The target is a helix-turn-helix DNA binding domain protein from Julieunavirus.

Target sequence: MSPREEVGLPKYPDVEVELLGQDGNGFGIVAKVQRALRQAGVPAAEVTAYVNEATDGDYDNLLAVTGQWITIR

Starting antibody Fv, with heavy (HC) and light (LC) chains each numbered sequentially: VH: QVQLVQSGAEVKKPGESLKISCKGSGYTSDEASDGWVRQKPGKGLEWVGIIDLDVSLTRYSPSFQGLVTFSADKSSSTAYLQWSSLQASDTAIYYCARDLDEQRVGSYGVWGQGTTVTVSS VL: QSVLTQPPSASGTPGQRVTISCSGGSSNIENSDVNWYQQLPATAPKLLIYNNNKRPSGVSDRFSGSKSGTSASLAISGLQSVDEADYFCAASQRPFMPLLFGGGTKLTVL

Backbone model:
Amino acid sequence: MSPREEVGLPKYPDVEVELLGQDGNGFGIVAKVQRALRQAGVPAAEVTAYVNEATDGDYDNLLAVTGQWITIR
Amino acid sequence: QVQLVQSGAEVKKPGESLKISCKGSGYTSDEASDGWVRQKPGKGLEWVGIIDLDVSLTRYSPSFQGLVTFSADKSSSTAYLQWSSLQASDTAIYYCARDLDEQRVGSYGVWGQGTTVTVSS
Amino acid sequence: QSVLTQPPSASGTPGQRVTISCSGGSSNIENSDVNWYQQLPATAPKLLIYNNNKRPSGVSDRFSGSKSGTSASLAISGLQSVDEADYFCAASQRPFMPLLFGGGTKLTVL
């Protein structure tokens, strides 16, 4: 097993979110991910941390943070 | 049958508070976002903001930031739009629209009938 | 704040094809999906087109949508007197504005 595979994984790799039809809609992306994290049993403090990180910047930051937390499909 | 029913028309004076509601029925998805849209007399549609009914995430249009407050009650599928101090310029029809279609988020395909708010001295 | 630009009015006669344009930019139309709404007099808006060119169930195939670059278009074929209404385009505006509207087009059926 390669160490790079472990380092490259999002924080919750088993949480998968499809973002088709969400182009340019940062609110919709954050809401969808927040719901998926809650449904997967992620603690509320962690879900709040995602929301704060994703909404603290521009759209490129939102996408980067989202990919750091969950698997984008 | 998805429906949005908004609270009745309001006639208010400047400085008064107001809370209007948008109640949904006829859907099974918990992925619901309530968008609020203003239409002043003879004018077009203006986005006021949005609240997610489940996670209560909110975003306000810059023109409305600090002027209105959204809230929601997931158990009754009801979203609220609230002013602490109405102005005559708030006179308009206020629509709620919900993004309920799981095929495409962002379509806002279901609309309430509108709540007419009249603010005059 | 960015604005989607629509002609303020359009007209046609019964049976004609009419198009309504919607112009924006890279932060909205070019990089997001476009919706169209019909507002009949004294009624709430109704979704006609979503995701640029798709019709919800119950919307006539006389209505079609398209998008190219920073512009979108709504076409109405076989124009009928009941099509007399206001038409609004909408798109998301980056980064957090999910519903940016055009100014609306008043369609008159002559």

All structures and binding outcomes here are computed predictions, not experimental observations.

The first round tries HC Asp52Lys + LC Ser92Leu, and predicted affinity falls. In the parent, the best design so far, HC Asp52 lies against target Phe27 and Ala31 and forms a salt bridge with target Arg35, while LC Ser92 has no steady contact. The variant cannot be placed reliably. A lysine facing an arginine is the likely problem, although the two changes are not tested separately.

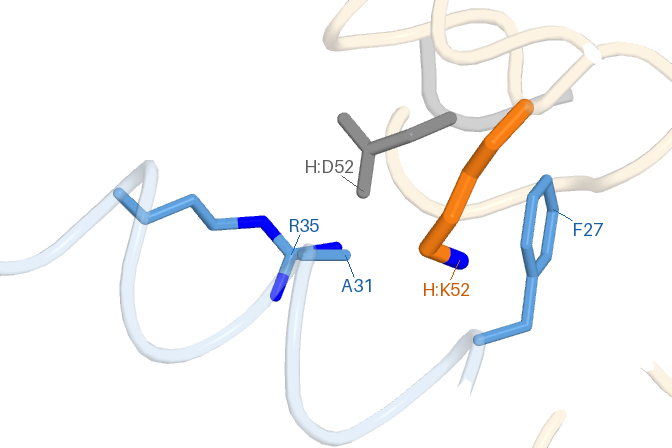
HC Asp52Lys, with the old side chain in gray, the new one in orange, and target Phe27, Ala31 and Arg35 in blue. These views use one predicted model apiece and draw its polar contacts as dashes; the text counts only contacts that most of the models share.

With HC Glu31Pro + LC Ser32Arg, predicted affinity decreases sharply, and no dependable binding mode emerges. The parent's HC Glu31 rests on target Arg35, whereas LC Ser32 is not engaged. Proline may distort CDR-H1, or the long, charged arginine may fit poorly at the edge of the site.

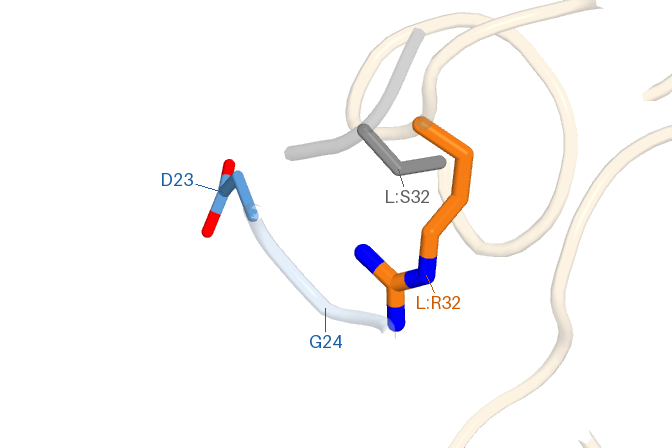
LC Ser32Arg, shown with target Asp23 and Gly24.

Next, HC Val55Gln + HC Arg59Phe is predicted to be tolerated, with no net gain, so the parent stays. HC Gln55 keeps valine's contacts with target Gln34 and Arg35 and also reaches Arg38. HC Phe59 covers target Phe27 and Thr55 as the arginine does, suggesting that a positive charge is unnecessary there. Elsewhere, LC Asn31 gains a main-chain hydrogen bond with target Gly24, while HC Asp52 loses touch with target Ala31.

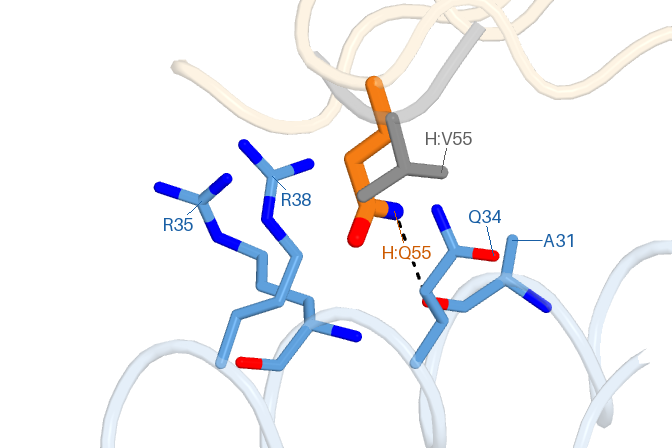
HC Val55Gln beside target Ala31, Gln34, Arg35 and Arg38.

HC Glu31Gln + LC Asp33Leu leaves predicted affinity about level and is not carried forward. HC Gln31 gives up glutamate's contact with target Arg35, and LC position 33 makes no lasting contact either way. Neither acid seems essential.

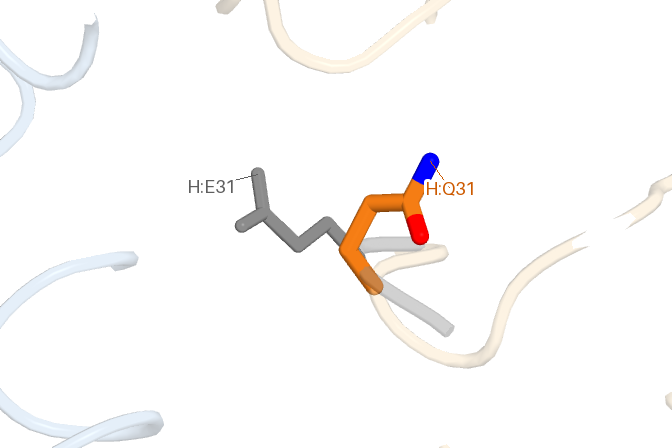
HC Glu31Gln, with the old binder superposed on the new pose and no target residue near enough to draw.

In round five, HC Leu57Val + LC Arg94His, the modelled interface deteriorates badly. In the parent, HC Leu57 covers a hydrophobic patch of target Phe27, Val30 and Ala31, and LC Arg94 lies along target Gly24 and Tyr59. The variant's placement is uncertain. The shorter valine may not span the patch, though histidine could also be a poor substitute for the long arginine.

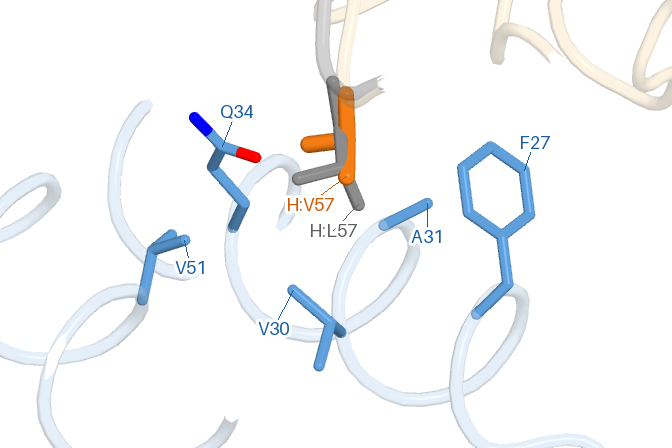
HC Leu57Val with target Phe27, Val30, Ala31, Gln34 and Val51.

HC Glu31Asp + HC Leu57Pro is predicted to be severely damaging, and yields no trustworthy complex. Since HC position 31 can lose its contact with target Arg35 at little apparent cost, suspicion falls on the proline. It removes leucine's reach toward target Phe27, Val30 and Ala31 and constrains the CDR-H2 backbone.

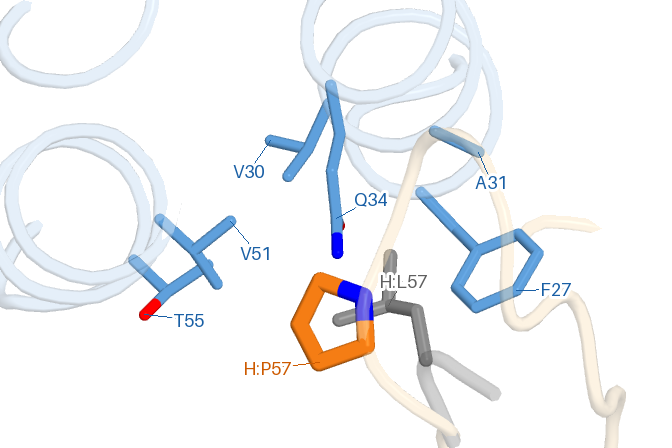
HC Leu57Pro, laid onto the parent's pose, with target residues including Phe27, Val30 and Ala31.

For HC Ile50Gly + HC Asp54Thr, predicted affinity falls steeply. The variant has no well-defined pose, but the parent shows what is at stake: HC Ile50 presses against target Phe27, and HC Asp54 pairs with target Arg35. Glycine removes the hydrophobic side chain and threonine removes the charge, so either could account for the loss.

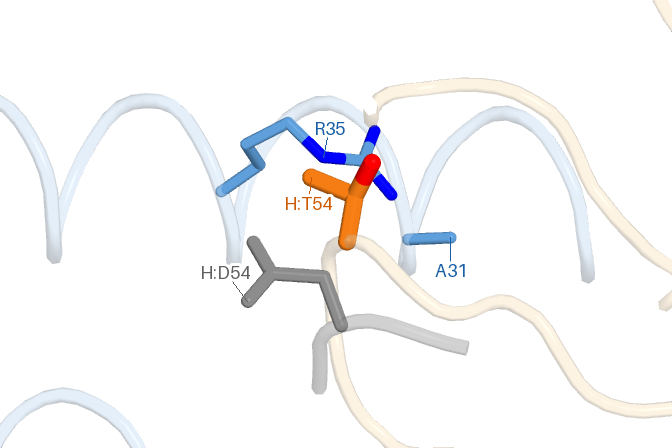
HC Asp54Thr, laid onto the parent's pose, near target Ala31 and Arg35.

Round eight brings HC Asp30Thr + LC Asn31Ser, and predicted affinity decreases. HC Asp30 is linked to target Arg35 by a backbone hydrogen bond, which threonine could in principle keep, and LC Asn31 has no steady partner in the parent. With no reliable structure for the variant, the contacts leave this result unexplained.

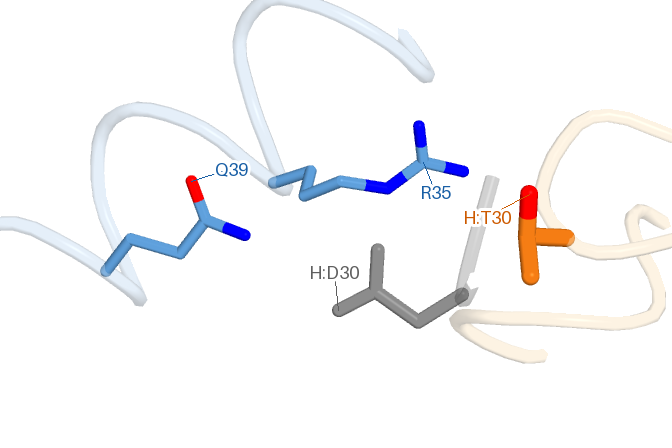
HC Asp30Thr alongside target Arg35 and Gln39.

HC Asp54Ile + LC Ser32Phe is predicted to be highly damaging, and the model cannot settle on a complex. Isoleucine cannot replace the salt bridge from HC Asp54 to target Arg35, which fits the earlier result with threonine. However, LC Ser32, though not itself a contact, has now been enlarged in two poor variants, so crowding there is also possible.

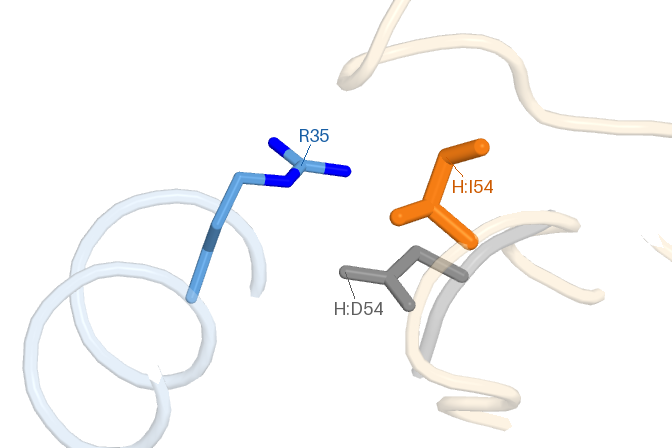
HC Asp54Ile with target Arg35.

With HC Glu102Thr + LC Arg94Lys, predicted affinity rises, and this variant becomes the parent. HC Glu102 has no steady contact, and the threonine only grazes target Gly21 and Gln22. LC Lys94 stays against target Gly24 and Tyr59, while its neighbour LC Pro95 gains a main-chain hydrogen bond with target Phe27. Lysine may let CDR-L3 seat better, or removing an acid near target Asp23 may ease repulsion; the pair does not distinguish these.

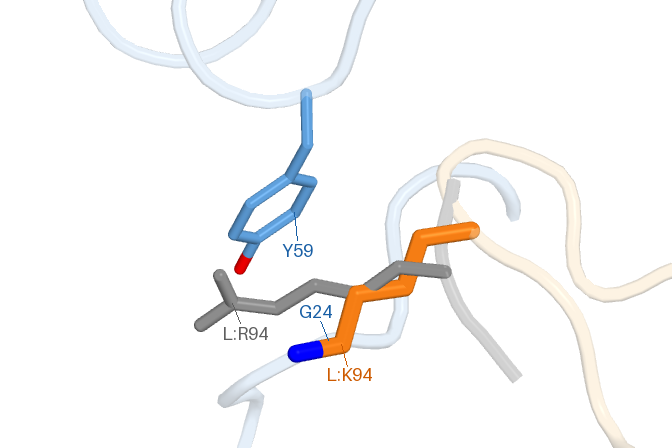
LC Arg94Lys next to target Gly24 and Tyr59.

On this parent, HC Asp54Tyr + HC Arg59Lys makes the modelled interface deteriorate greatly, leaving the pose unresolved. Before the changes, HC Asp54 both touches and ion-pairs with target Arg35, and HC Arg59 lies over target Phe27 and Thr55, hydrogen bonding to the latter. Lysine may not reproduce those contacts, but the stronger suspect is HC position 54, where every loss of the acid accompanies a large predicted drop.

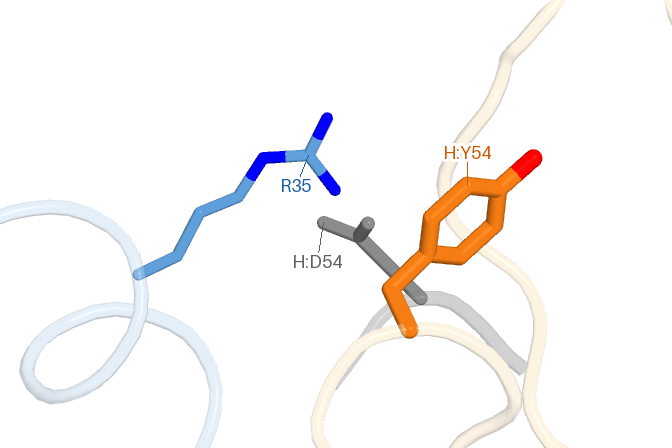
HC Asp54Tyr, drawn with target Arg35.

Round twelve combines HC Leu57Val + HC Thr102Tyr, and predicted affinity falls a long way, with no convincing placement. Tyrosine may be too large where threonine just brushes target Gly21 and Gln22. Still, valine at HC position 57 now fares badly with two different partners, suggesting that target Phe27, Val30 and Ala31 need leucine's length.

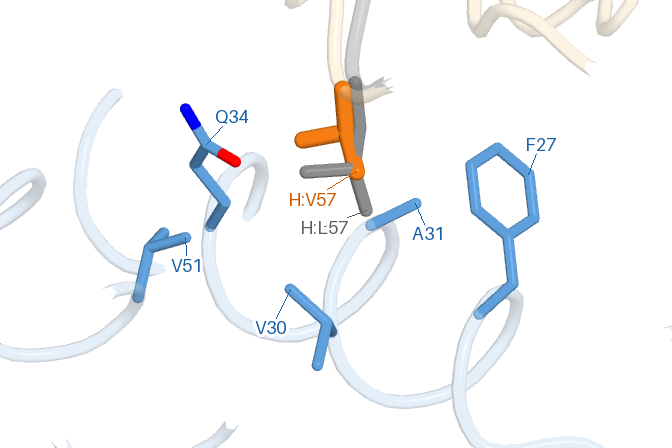
HC Leu57Val amid target Phe27, Val30, Ala31, Gln34 and Val51.

HC Leu57Pro + LC Met97Leu is predicted to be very damaging, and again the binding mode is undetermined. In the parent, LC Met97 lies against target Gly24 and Asn25, where a branched leucine might fit less well. The simpler reading is that proline once more strips HC position 57 of its hold on the hydrophobic patch.

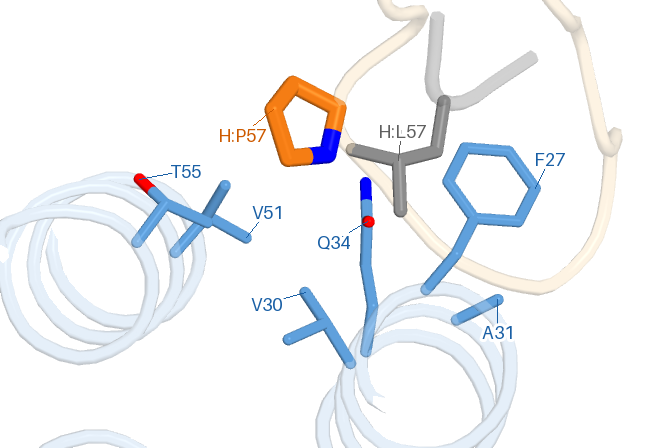
HC Leu57Pro, superposed on the parent's pose, with target Phe27, Val30, Ala31 and their neighbours.

With HC Arg59Met + LC Pro95Arg, the modelled interface improves, and both changes pass into the parent. HC Met59 keeps target Phe27, a natural partner for a flexible nonpolar side chain, but lets go of Thr55. LC Arg95 retains proline's contact with target Tyr59 and its main-chain hydrogen bond with Gly26, while losing the bond to Phe27 and the contact with Asp58.

The whole pose also shifts. HC Asp54 gains a salt bridge with target Arg38, although HC Lys74 brings a positive charge near that same arginine. LC Lys94 comes off target Gly24, and LC Phe96 off target Thr55. The new salt bridge may outweigh these costs, but neither change can be credited alone.

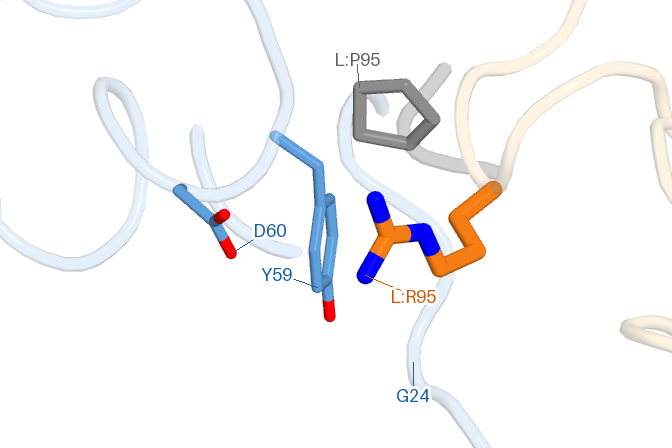
LC Pro95Arg, with the old binder laid onto the new pose, beside target Gly24, Tyr59 and Asp60.

Next comes HC Ser33Asp + HC Asp52Ser, for which predicted affinity decreases greatly. HC Asp33 presses on target Phe27, which the original serine only skims. HC Ser52 keeps target Phe27 but loses aspartate's contact with Ala31, and LC Arg95 loses its main-chain bond with target Gly26. A carboxylate pushed against an aromatic ring, together with thinner packing next door, could explain the loss.

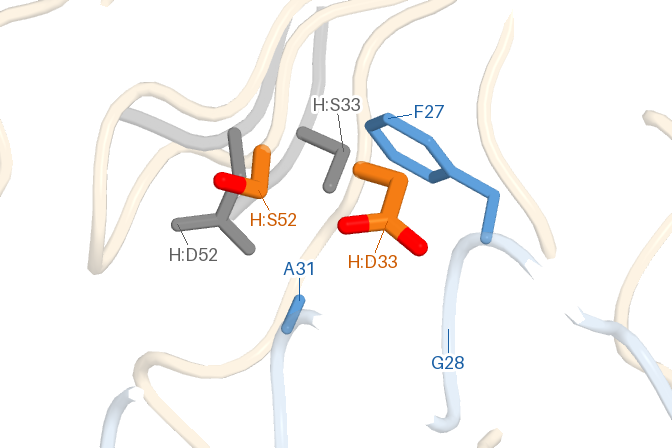
HC Ser33Asp + HC Asp52Ser with target Phe27, Gly28 and Ala31.

HC Asp52Asn + HC Leu57Tyr is predicted to be strongly damaging, and no credible pose results. Both parent residues sit on target Phe27 and Ala31, with the leucine also reaching Val30. Tyrosine may overfill that space, while asparagine keeps aspartate's shape but removes a negative charge near target Arg35.

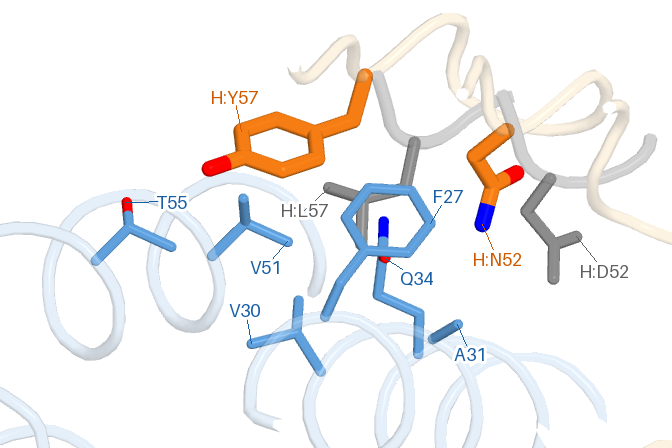
HC Asp52Asn + HC Leu57Tyr, with target residues including Phe27, Val30, Ala31 and Gln34.

In round seventeen, HC Gln103Ala + HC Gly106Phe is predicted to be advantageous, and both changes are kept. HC Ala103 drops glutamine's faint contact with target Asp23, while HC Phe106 settles against target Asn25, where glycine offers nothing steady. HC Thr102 now meets target Gly28, HC Val105 meets target Phe27, and HC Asp30 regains its backbone hydrogen bond to target Arg35. In exchange, HC Glu31 leaves that arginine, and target Gly26 loses both its bond to LC Arg95 and its contact with LC Phe96. The gain plausibly comes from CDR-H3 engaging more broadly, though the share of each change is unknown.

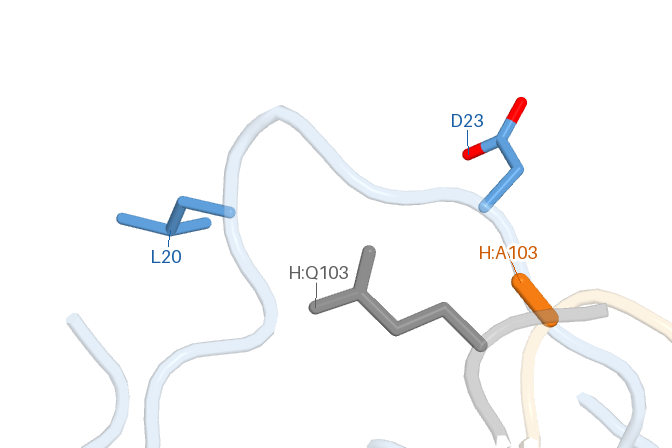
HC Gln103Ala, shown with target Leu20 and Asp23.

This variant is the best overall, with predicted affinity far above that of the start. It carries HC Arg59Met + HC Glu102Thr + HC Gln103Ala + HC Gly106Phe + LC Arg94Lys + LC Pro95Arg.

Final sequence: VH: QVQLVQSGAEVKKPGESLKISCKGSGYTSDEASDGWVRQKPGKGLEWVGIIDLDVSLTMYSPSFQGLVTFSADKSSSTAYLQWSSLQASDTAIYYCARDLDTARVFSYGVWGQGTTVTVSS VL: QSVLTQPPSASGTPGQRVTISCSGGSSNIENSDVNWYQQLPATAPKLLIYNNNKRPSGVSDRFSGSKSGTSASLAISGLQSVDEADYFCAASQKRFMPLLFGGGTKLTVL

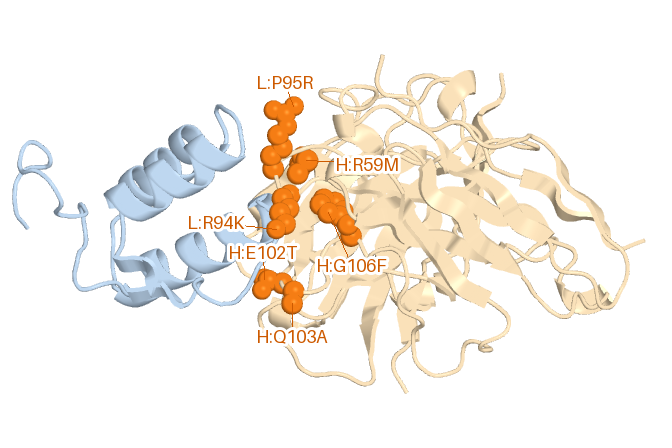
The whole final complex, with the target in pale blue, the binder in pale orange and side chains that differ from the start as orange spheres.

Against this target, the predictions favor a binder that surrounds target Phe27 with nonpolar side chains: HC Ile50, HC Leu57, HC Met59, HC Val105 and LC Phe96. HC position 57 looks particular about shape, since every variant with valine, proline or tyrosine there does much worse. HC position 59 seems more accommodating, with arginine, phenylalanine and methionine all covering the ring. Beside this patch, the predictions favor aspartates at HC positions 52 and 54 to pair with target Arg35, the latter also reaching Arg38, supported by HC Val55 and the backbone hydrogen bond involving HC Asp30.

Across the rest of the site, the favored design lays uncharged CDR-H3 residues, HC Thr102, HC Val105 and HC Phe106, along target Asn25 to Gly28. LC Lys94 and LC Arg95 rest their long basic side chains on target Tyr59, with the lysine also forming a salt bridge to target Asp23 and a main-chain bond to Gly26. Because all changes come in pairs, single-residue lessons remain inferences. With that caution, the predictions argue against removing the CDR-H2 acids, replacing HC Leu57 or HC Ile50, placing a new acid against target Phe27, enlarging LC Ser32, or introducing proline into CDR-H1 or CDR-H2.